# Designing a nanobody against RNA 2',3'-cyclic phosphodiesterase

The target was RNA 2',3'-cyclic phosphodiesterase from Aquifex aeolicus.

Target sequence: MKVVRAFVGFFTSKSINEVAERIKKEVDLKIMGKWVEPQNVHMTLQFLGDITEAQAIEVIKNLQEISKKNIPFRIKYKGLGVFPDVKRPRVLWIGVSEGANKLTNLAKEVARLNAKKGIIPKNSKNFVPHVTICRIKSYDRKTLNELLRKYRTVEFGEDEVNKIALISSTLTSVGPIYTVVEEFYLGG

Starting nanobody sequence: QVQLVESGGGMVQPGGSLRLSCAASGFPFSYYDMDWVRRAPGKGPEWVSTISGSGDYTWYADSVKGRFTISRDNAKNTLYLQMNSLKPEDTALYYCAKDLGEYSYGTEFDSWGQGTQVTVSS

Here is the predicted structure of the unmutated complex.
Amino acid sequence: MKVVRAFVGFFTSKSINEVAERIKKEVDLKIMGKWVEPQNVHMTLQFLGDITEAQAIEVIKNLQEISKKNIPFRIKYKGLGVFPDVKRPRVLWIGVSEGANKLTNLAKEVARLNAKKGIIPKNSKNFVPHVTICRIKSYDRKTLNELLRKYRTVEFGEDEVNKIALISSTLTSVGPIYTVVEEFYLGG
Amino acid sequence: QVQLVESGGGMVQPGGSLRLSCAASGFPFSYYDMDWVRRAPGKGPEWVSTISGSGDYTWYADSVKGRFTISRDNAKNTLYLQMNSLKPEDTALYYCAKDLGEYSYGTEFDSWGQGTQVTVSS
Repeated sequence: MKVVRAFVGFFTSKSINEVAERIKKEVDLKIMGKWVEPQNVHMTLQFLGDITEAQAIEVIKNLQEISKKNIPFRIKYKGLGVFPDVKRPRVLWIGVSEGANKLTNLAKEVARLNAKKGIIPKNSKNFVPHVTICRIKSYDRKTLNELLRKYRTVEFGEDEVNKIALISSTLTSVGPIYTVVEEFYLGG
Repeated sequence: QVQLVESGGGMVQPGGSLRLSCAASGFPFSYYDMDWVRRAPGKGPEWVSTISGSGDYTWYADSVKGRFTISRDNAKNTLYLQMNSLKPEDTALYYCAKDLGEYSYGTEFDSWGQGTQVTVSS
């Protein structure tokens, strides 16, 4: 049975896509890892992991239904954070201020409909809207702490969330390659 | 399909050592960070250690730093945990896990094995 590694989400606008490169230059090798290329910067609403082609079809049907019931909305990107926490910073990400609640509600609806089809979320924690910019491999603690403090109130840009997609990933030695399997525009 | 099979657990006295192994198959092992996670009796899962896909970077929980060493052999698709200076509080079922990375907000992982029991008692 063939499976595909996939998530539900959308790619971000050009204005936010270059933040990873700017931050990478600013920290000058004091935070090392896999920095996200501009074309790969995205918002994840639900990570699905490995799903079958049959499951992907059900997700697509659910996304079509969800797209008809939701209208486009604005989000603003603000601040930097890490996952899972500052004692083990594995992922550096950009947060969301305006529109975070709408993103959270959308993610909950995606998870709810997929759960009805037996497609269970890969984590049980509350959704945190975020855009990954670096998958950290090593870091200087002072540099990271200063970076998080410096950017706590900085706004990086904004997007109109007007579509949702099923996106597959193919892992390579140099990082993931993302392919839009199917996308739907939100209704108005 | 992803398969993770842990082995190497057993009973040992305080101060002793054990080496756990995890045989992986069904995915491109070297592309994924890997974790050891443990579950003590009556407790939820506790993250122990992470190693990067290449093996170049490692992370440890404070409770095991200096005593445990995570490693991997990408040619054999095998993850290891060398546990030295074992304490009674290290008693747990130990799992290897395929790391979710940015999609993990705690101890949730993409896939994990059935576990191997480690018991430290006099």

Every structure and binding outcome here is a prediction drawn from a modelled interface, and none was measured.

## Y57W

With Y57W in CDR2, the binder was predicted to perform like its parent, the starting design. Neither could be placed reliably on the target, so no contacts explained the result. The mutation was dropped.

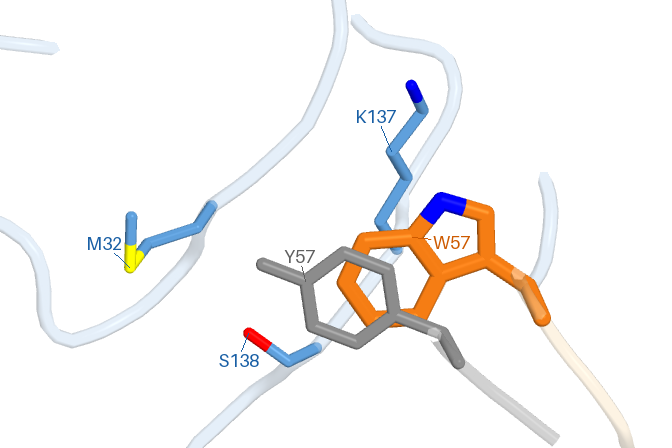
Y57W, with the old side chain gray, the new one orange, and target M32, K137 and S138 blue. The close-ups each come from a single predicted structure, whose polar contacts are dashed; a bond that most other predictions lack is treated as absent in the text.

## P28T/S104G

P28T/S104G behaved as an improved binder in the prediction and became the parent. The nanobody now had a credible pose, although T28 in CDR1 made no consistent contact and G104 in CDR3 only grazed target N123. Replacing proline and introducing glycine both free the backbone, so either may have helped the loops settle.

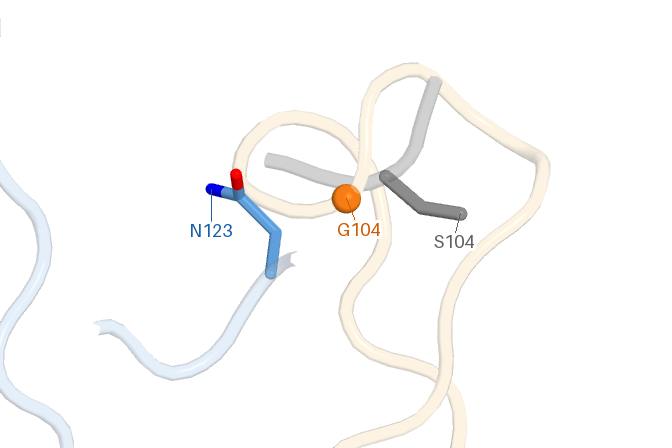
S104G with target N123.

## W59Y/G101A/Y105W/E108D

With W59Y/G101A/Y105W/E108D, predicted affinity roughly matched that of the parent, which was kept. In a shifted pose, binder Y59 hydrogen-bonded to the backbone of target I136, and binder A101 met target P84. However, binder W105 lost the tyrosine's packing against target F83, F127, V128 and H130, and the shorter D108 lost the hydrogen bonding to target S124. Gains and losses may have cancelled.

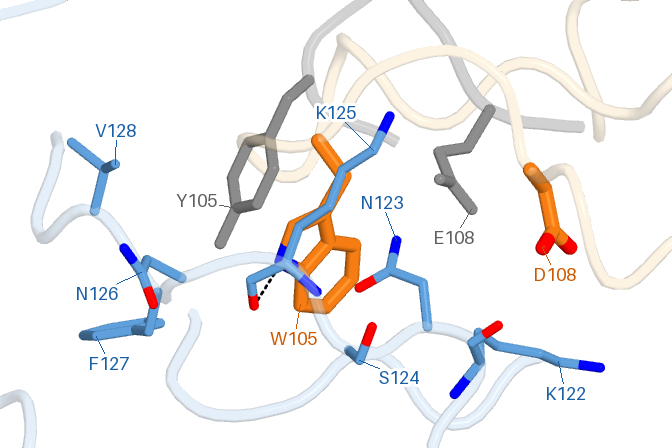
Y105W and E108D with the target stretch from K122 to V128.

## K98R/Y105W

The predicted effect of K98R/Y105W on affinity was detrimental, and the parent stayed. Binder W105 retained much of the tyrosine's site, but R98 sat near target K122, bringing like charges together. The pose shifted, and binder E108 lost contacts with target S124. Repulsion may have contributed, though neither mutation was tested alone.

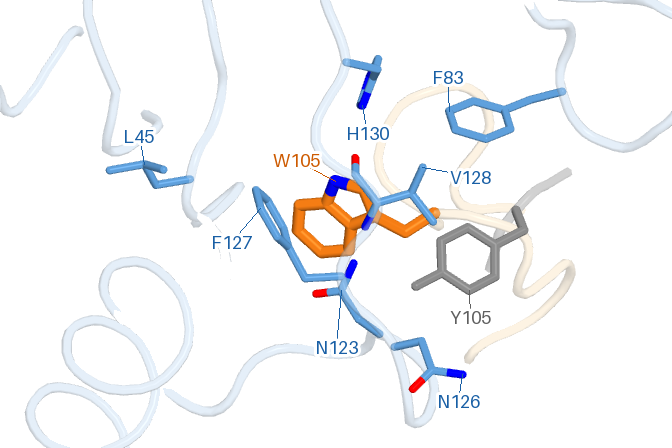
Y105W with target L45, F127, V128 and H130, the old binder overlaid on the new pose.

## W59Y/Y105W/S111H

As a variant of the parent, W59Y/Y105W/S111H was a weaker predicted binder and was discarded. The parent's W59 had rested against target K137, and its Y105 against target F83 and F127, while its S111 had no regular partner. The variant had no dependable pose, leaving the cause unclear.

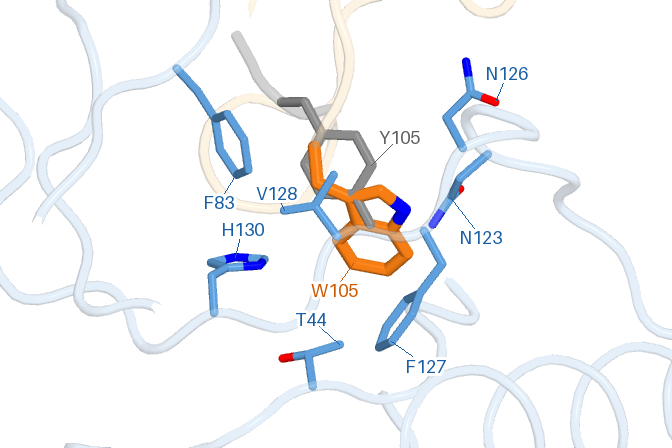
Y105W with target F83, F127, V128 and H130.

## S52D/Y105W

Given S52D/Y105W, the variant was expected to bind about as well as the parent, and it was not adopted. Binder D52 turned a glancing contact with target K137 into a salt bridge. Binder W105 stayed against target F83, F127 and H130, but hydrogen-bonded to the target backbone at N126 instead of V128. Salt bridges often add little, because both charges must shed water to pair.

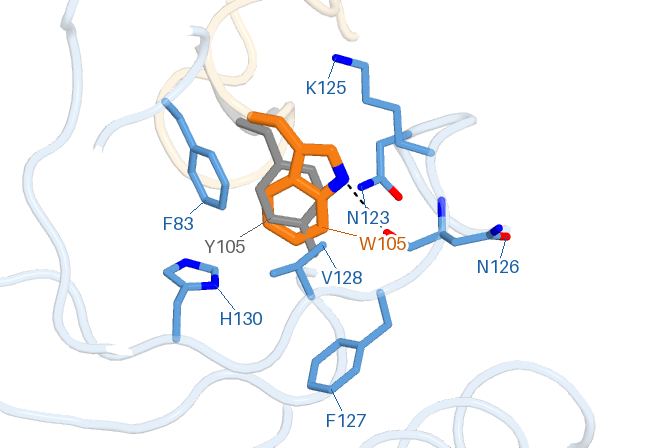
Y105W with target F83, N126, F127 and H130.

## D33E/D35S/W59Y/Y105W

Carrying D33E/D35S/W59Y/Y105W, the binder was predicted to outperform the parent and replaced it. Binder E33 preserved the salt bridge to target R90, while S35 gave up the one to target R88. Binder Y59 exchanged the tryptophan's contact with target K137 for packing against R90 and I136, with a hydrogen bond to the I136 backbone. Nearby, binder Y57 engaged target G33 and K34.

Binder W105 kept all the tyrosine's packing partners and added target N123. W59Y and Y105W had already appeared together without benefit, so any advantage from them probably depended on the accompanying mutations.

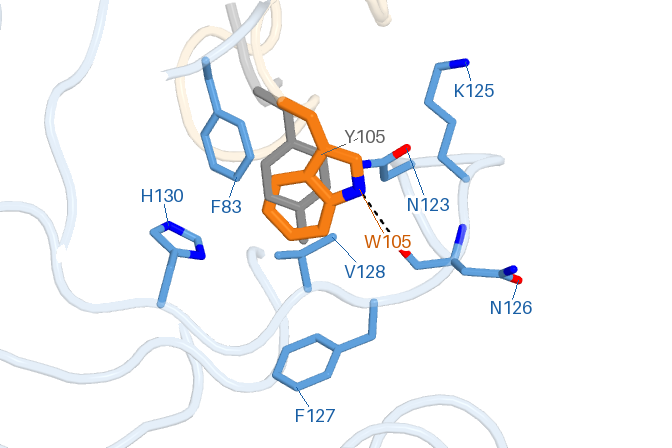
Y105W with target F83, N123, N126, F127 and H130.

## K98R/G101A

In the model, K98R/G101A behaved as a better binder, and both mutations were carried forward. Binder G101 had only brushed target R90, whereas A101 packed against target P84, a nonpolar ring suited to a methyl group. Binder R98 had no lasting contact, and its earlier approach to target K122 did not recur.

The pose shifted, adding a salt bridge from binder E33 to target R135 and a hydrogen bond between the backbones of binder G104 and target V128. Binder W105 now lay against the target helix bearing A107 and A111. The gain may have come from this wider rearrangement.

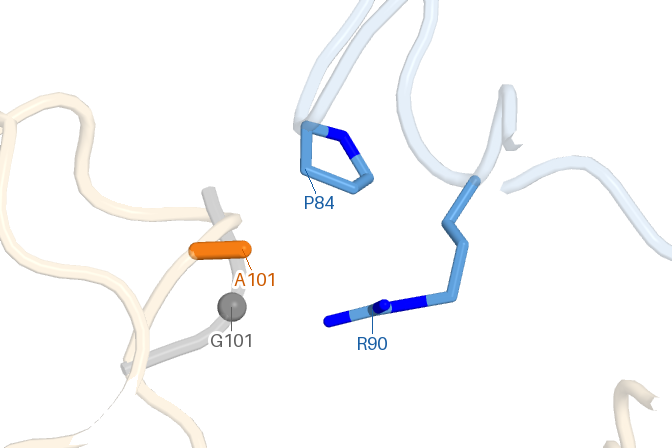
G101A with target P84 and R90, the old binder overlaid on the new pose.

## T50L/G104M/W105T/G106W

With T50L/G104M/W105T/G106W, predicted affinity fell far below that of the parent, which was retained. Binder L50 still lay against target R90, but M104 lost the backbone bond to target V128, and the small T105 no longer reached target A107 and A111. Binder W106 found target N123, N126 and F127, yet the pose moved and binder E33 lost its salt bridges to target R90 and R135. Redistributing bulk along CDR3 apparently disturbed the fit well beyond that loop.

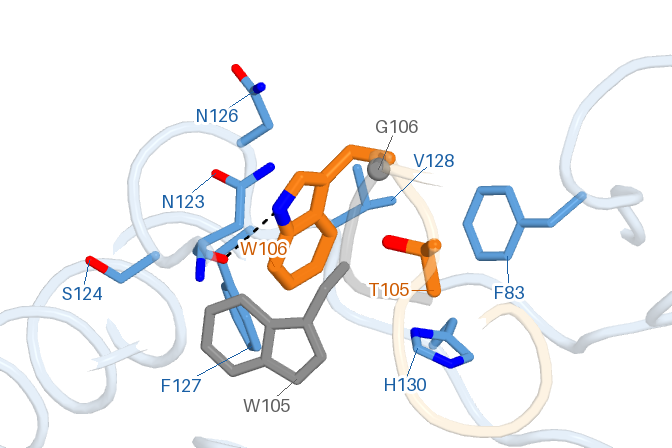
W105T and G106W with target F83, N123, F127 and H130, the old binder overlaid on the new pose.

## D56W/Y59W/A101W/T107N

The computed effect of D56W/Y59W/A101W/T107N on affinity was severely detrimental, and the variant was rejected. No reliable pose remained to explain why. Plausibly, tryptophan was too large for binder A101's place against target P84, or could not reproduce binder Y59's hydrogen bond to target I136.

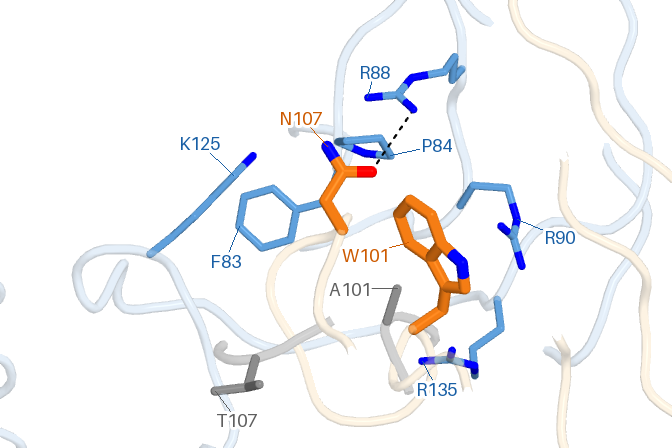
A101W and T107N with target P84, R88 and R90, the old binder overlaid on the new pose.

## E33D/S52D/G53S/L100F/E108D

Relative to the parent, E33D/S52D/G53S/L100F/E108D was a stronger predicted binder and took its place. Binder D33 kept the salt bridges to target R90 and R135, while binder D108 held target R88 but released P84 and R90. Binder D52, S53 and F100 merely skimmed target R135, L171 and F47, respectively. The clearest gains were in CDR1, where T28 packed against target D50 and Y32 hydrogen-bonded to it. The benefit may therefore have been indirect, and no single mutation could be credited.

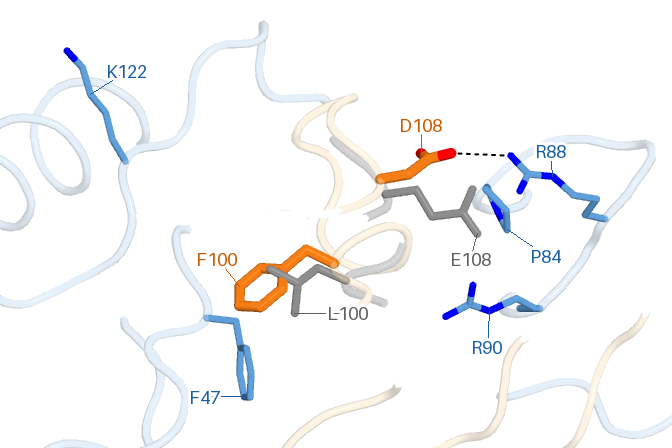
E108D and L100F with target F47, P84, R88, R90 and K122.

## T50D/F100M/S111H

Given T50D/F100M/S111H, the variant was expected to fall far short of the parent in binding, and it was set aside. Binder T50 had packed against target R90, and its replacement formed salt bridges with target R88 and R90. Binder M100 met target F47 and K122, and binder H111 grazed target D50. These attractive contacts belonged to a different pose, however. Perhaps the parent's arrangement could not accommodate a charge at binder position 50.

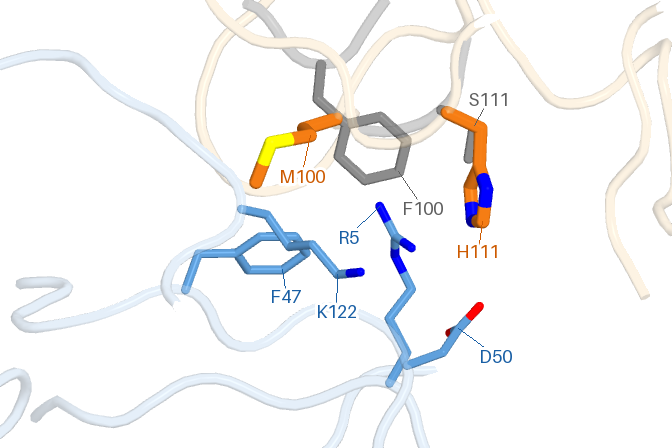
F100M and S111H with target R5, F47, D50 and K122, the old binder overlaid on the new pose.

## F100Q/S111H

With F100Q/S111H, the binder was predicted to outperform the parent slightly, and both mutations were kept. Binder Q100 only brushed target F47, as the phenylalanine had, and binder position 111 still lacked a steady partner. The contacts did not explain the small gain.

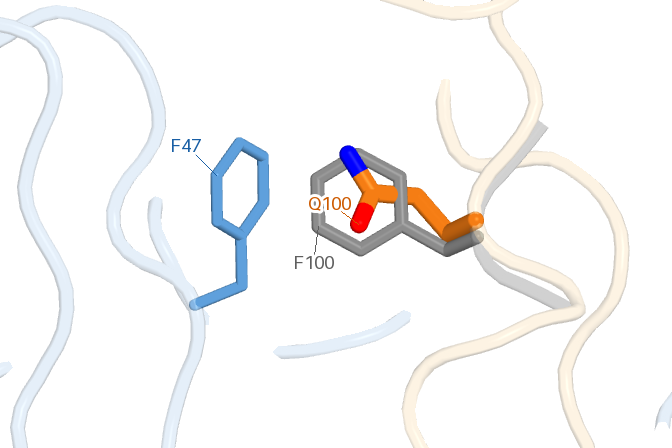
F100Q with target F47.

## D52W/A101D

D52W/A101D behaved as a badly compromised binder in the prediction, so the parent stood. The variant could not be positioned with confidence. A charge at binder position 101 may have suited target P84 poorly, or tryptophan may have crowded the spot where binder D52 had lightly touched target R135.

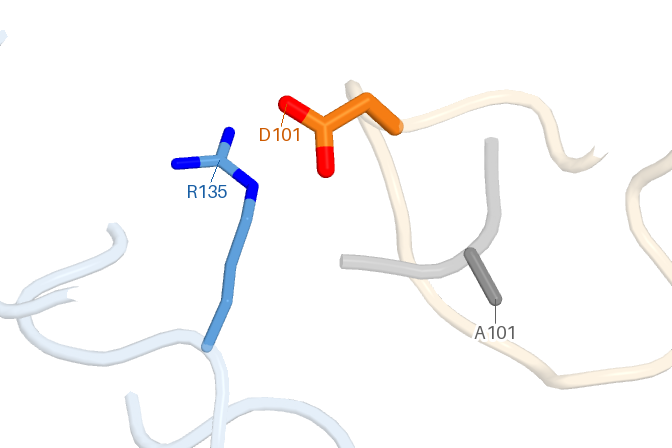
A101D with target R135, the old binder overlaid on the new pose.

## The final design

The best design was the F100Q/S111H variant, which had a confidently modelled interface and was predicted to bind far better than the start. Altogether it carried P28T/D35S/S52D/G53S/W59Y/K98R/L100Q/G101A/S104G/Y105W/E108D/S111H.

Final sequence: QVQLVESGGGMVQPGGSLRLSCAASGFTFSYYDMSWVRRAPGKGPEWVSTIDSSGDYTYYADSVKGRFTISRDNAKNTLYLQMNSLKPEDTALYYCARDQAEYGWGTDFDHWGQGTQVTVSS

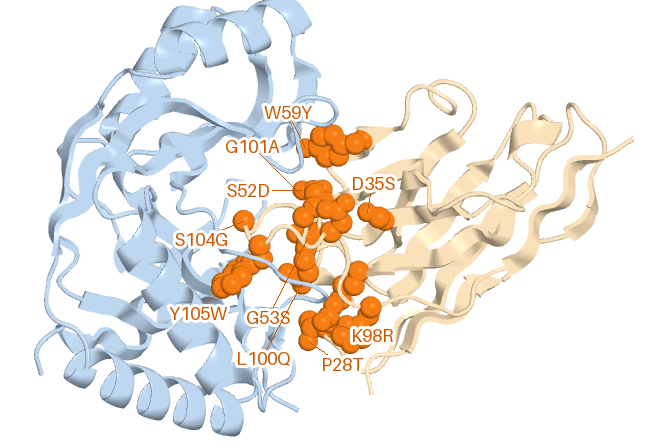
The final complex, with the target pale blue, the binder pale orange, and side chains that differ from the start as orange spheres.

## What this target wants from a binder

The predictions favored acidic side chains facing the target's arginines: binder D33 paired with R135, D99 with R90, E102 with both, and D108 with R88. Aromatic residues supplied much of the packing, with binder Y31 along target V3 to R5, W47 against target R88, and Y103 against target F47. Binder T28 and Y32 hydrogen-bonded to target D50, while binder Y57 and Y59 bonded to the target backbone at K34 and I136.

In CDR3, the favored pattern was a small nonpolar A101 against target P84, glycine at 104 beside the backbone of target V128, and a large W105 against target A107, K108, A111 and F127. Binder position 100 needed no hydrophobic side chain.

The predictions disfavored combinations that put bulk or charge at binder position 101, moved bulk from 105 to its neighbors, introduced tryptophan at 52 or 56, or placed an acid at 50, although none of these changes was tested alone. Extra salt bridges did not guarantee better predicted binding, so each new contact is best judged by what happens to the rest of the interface.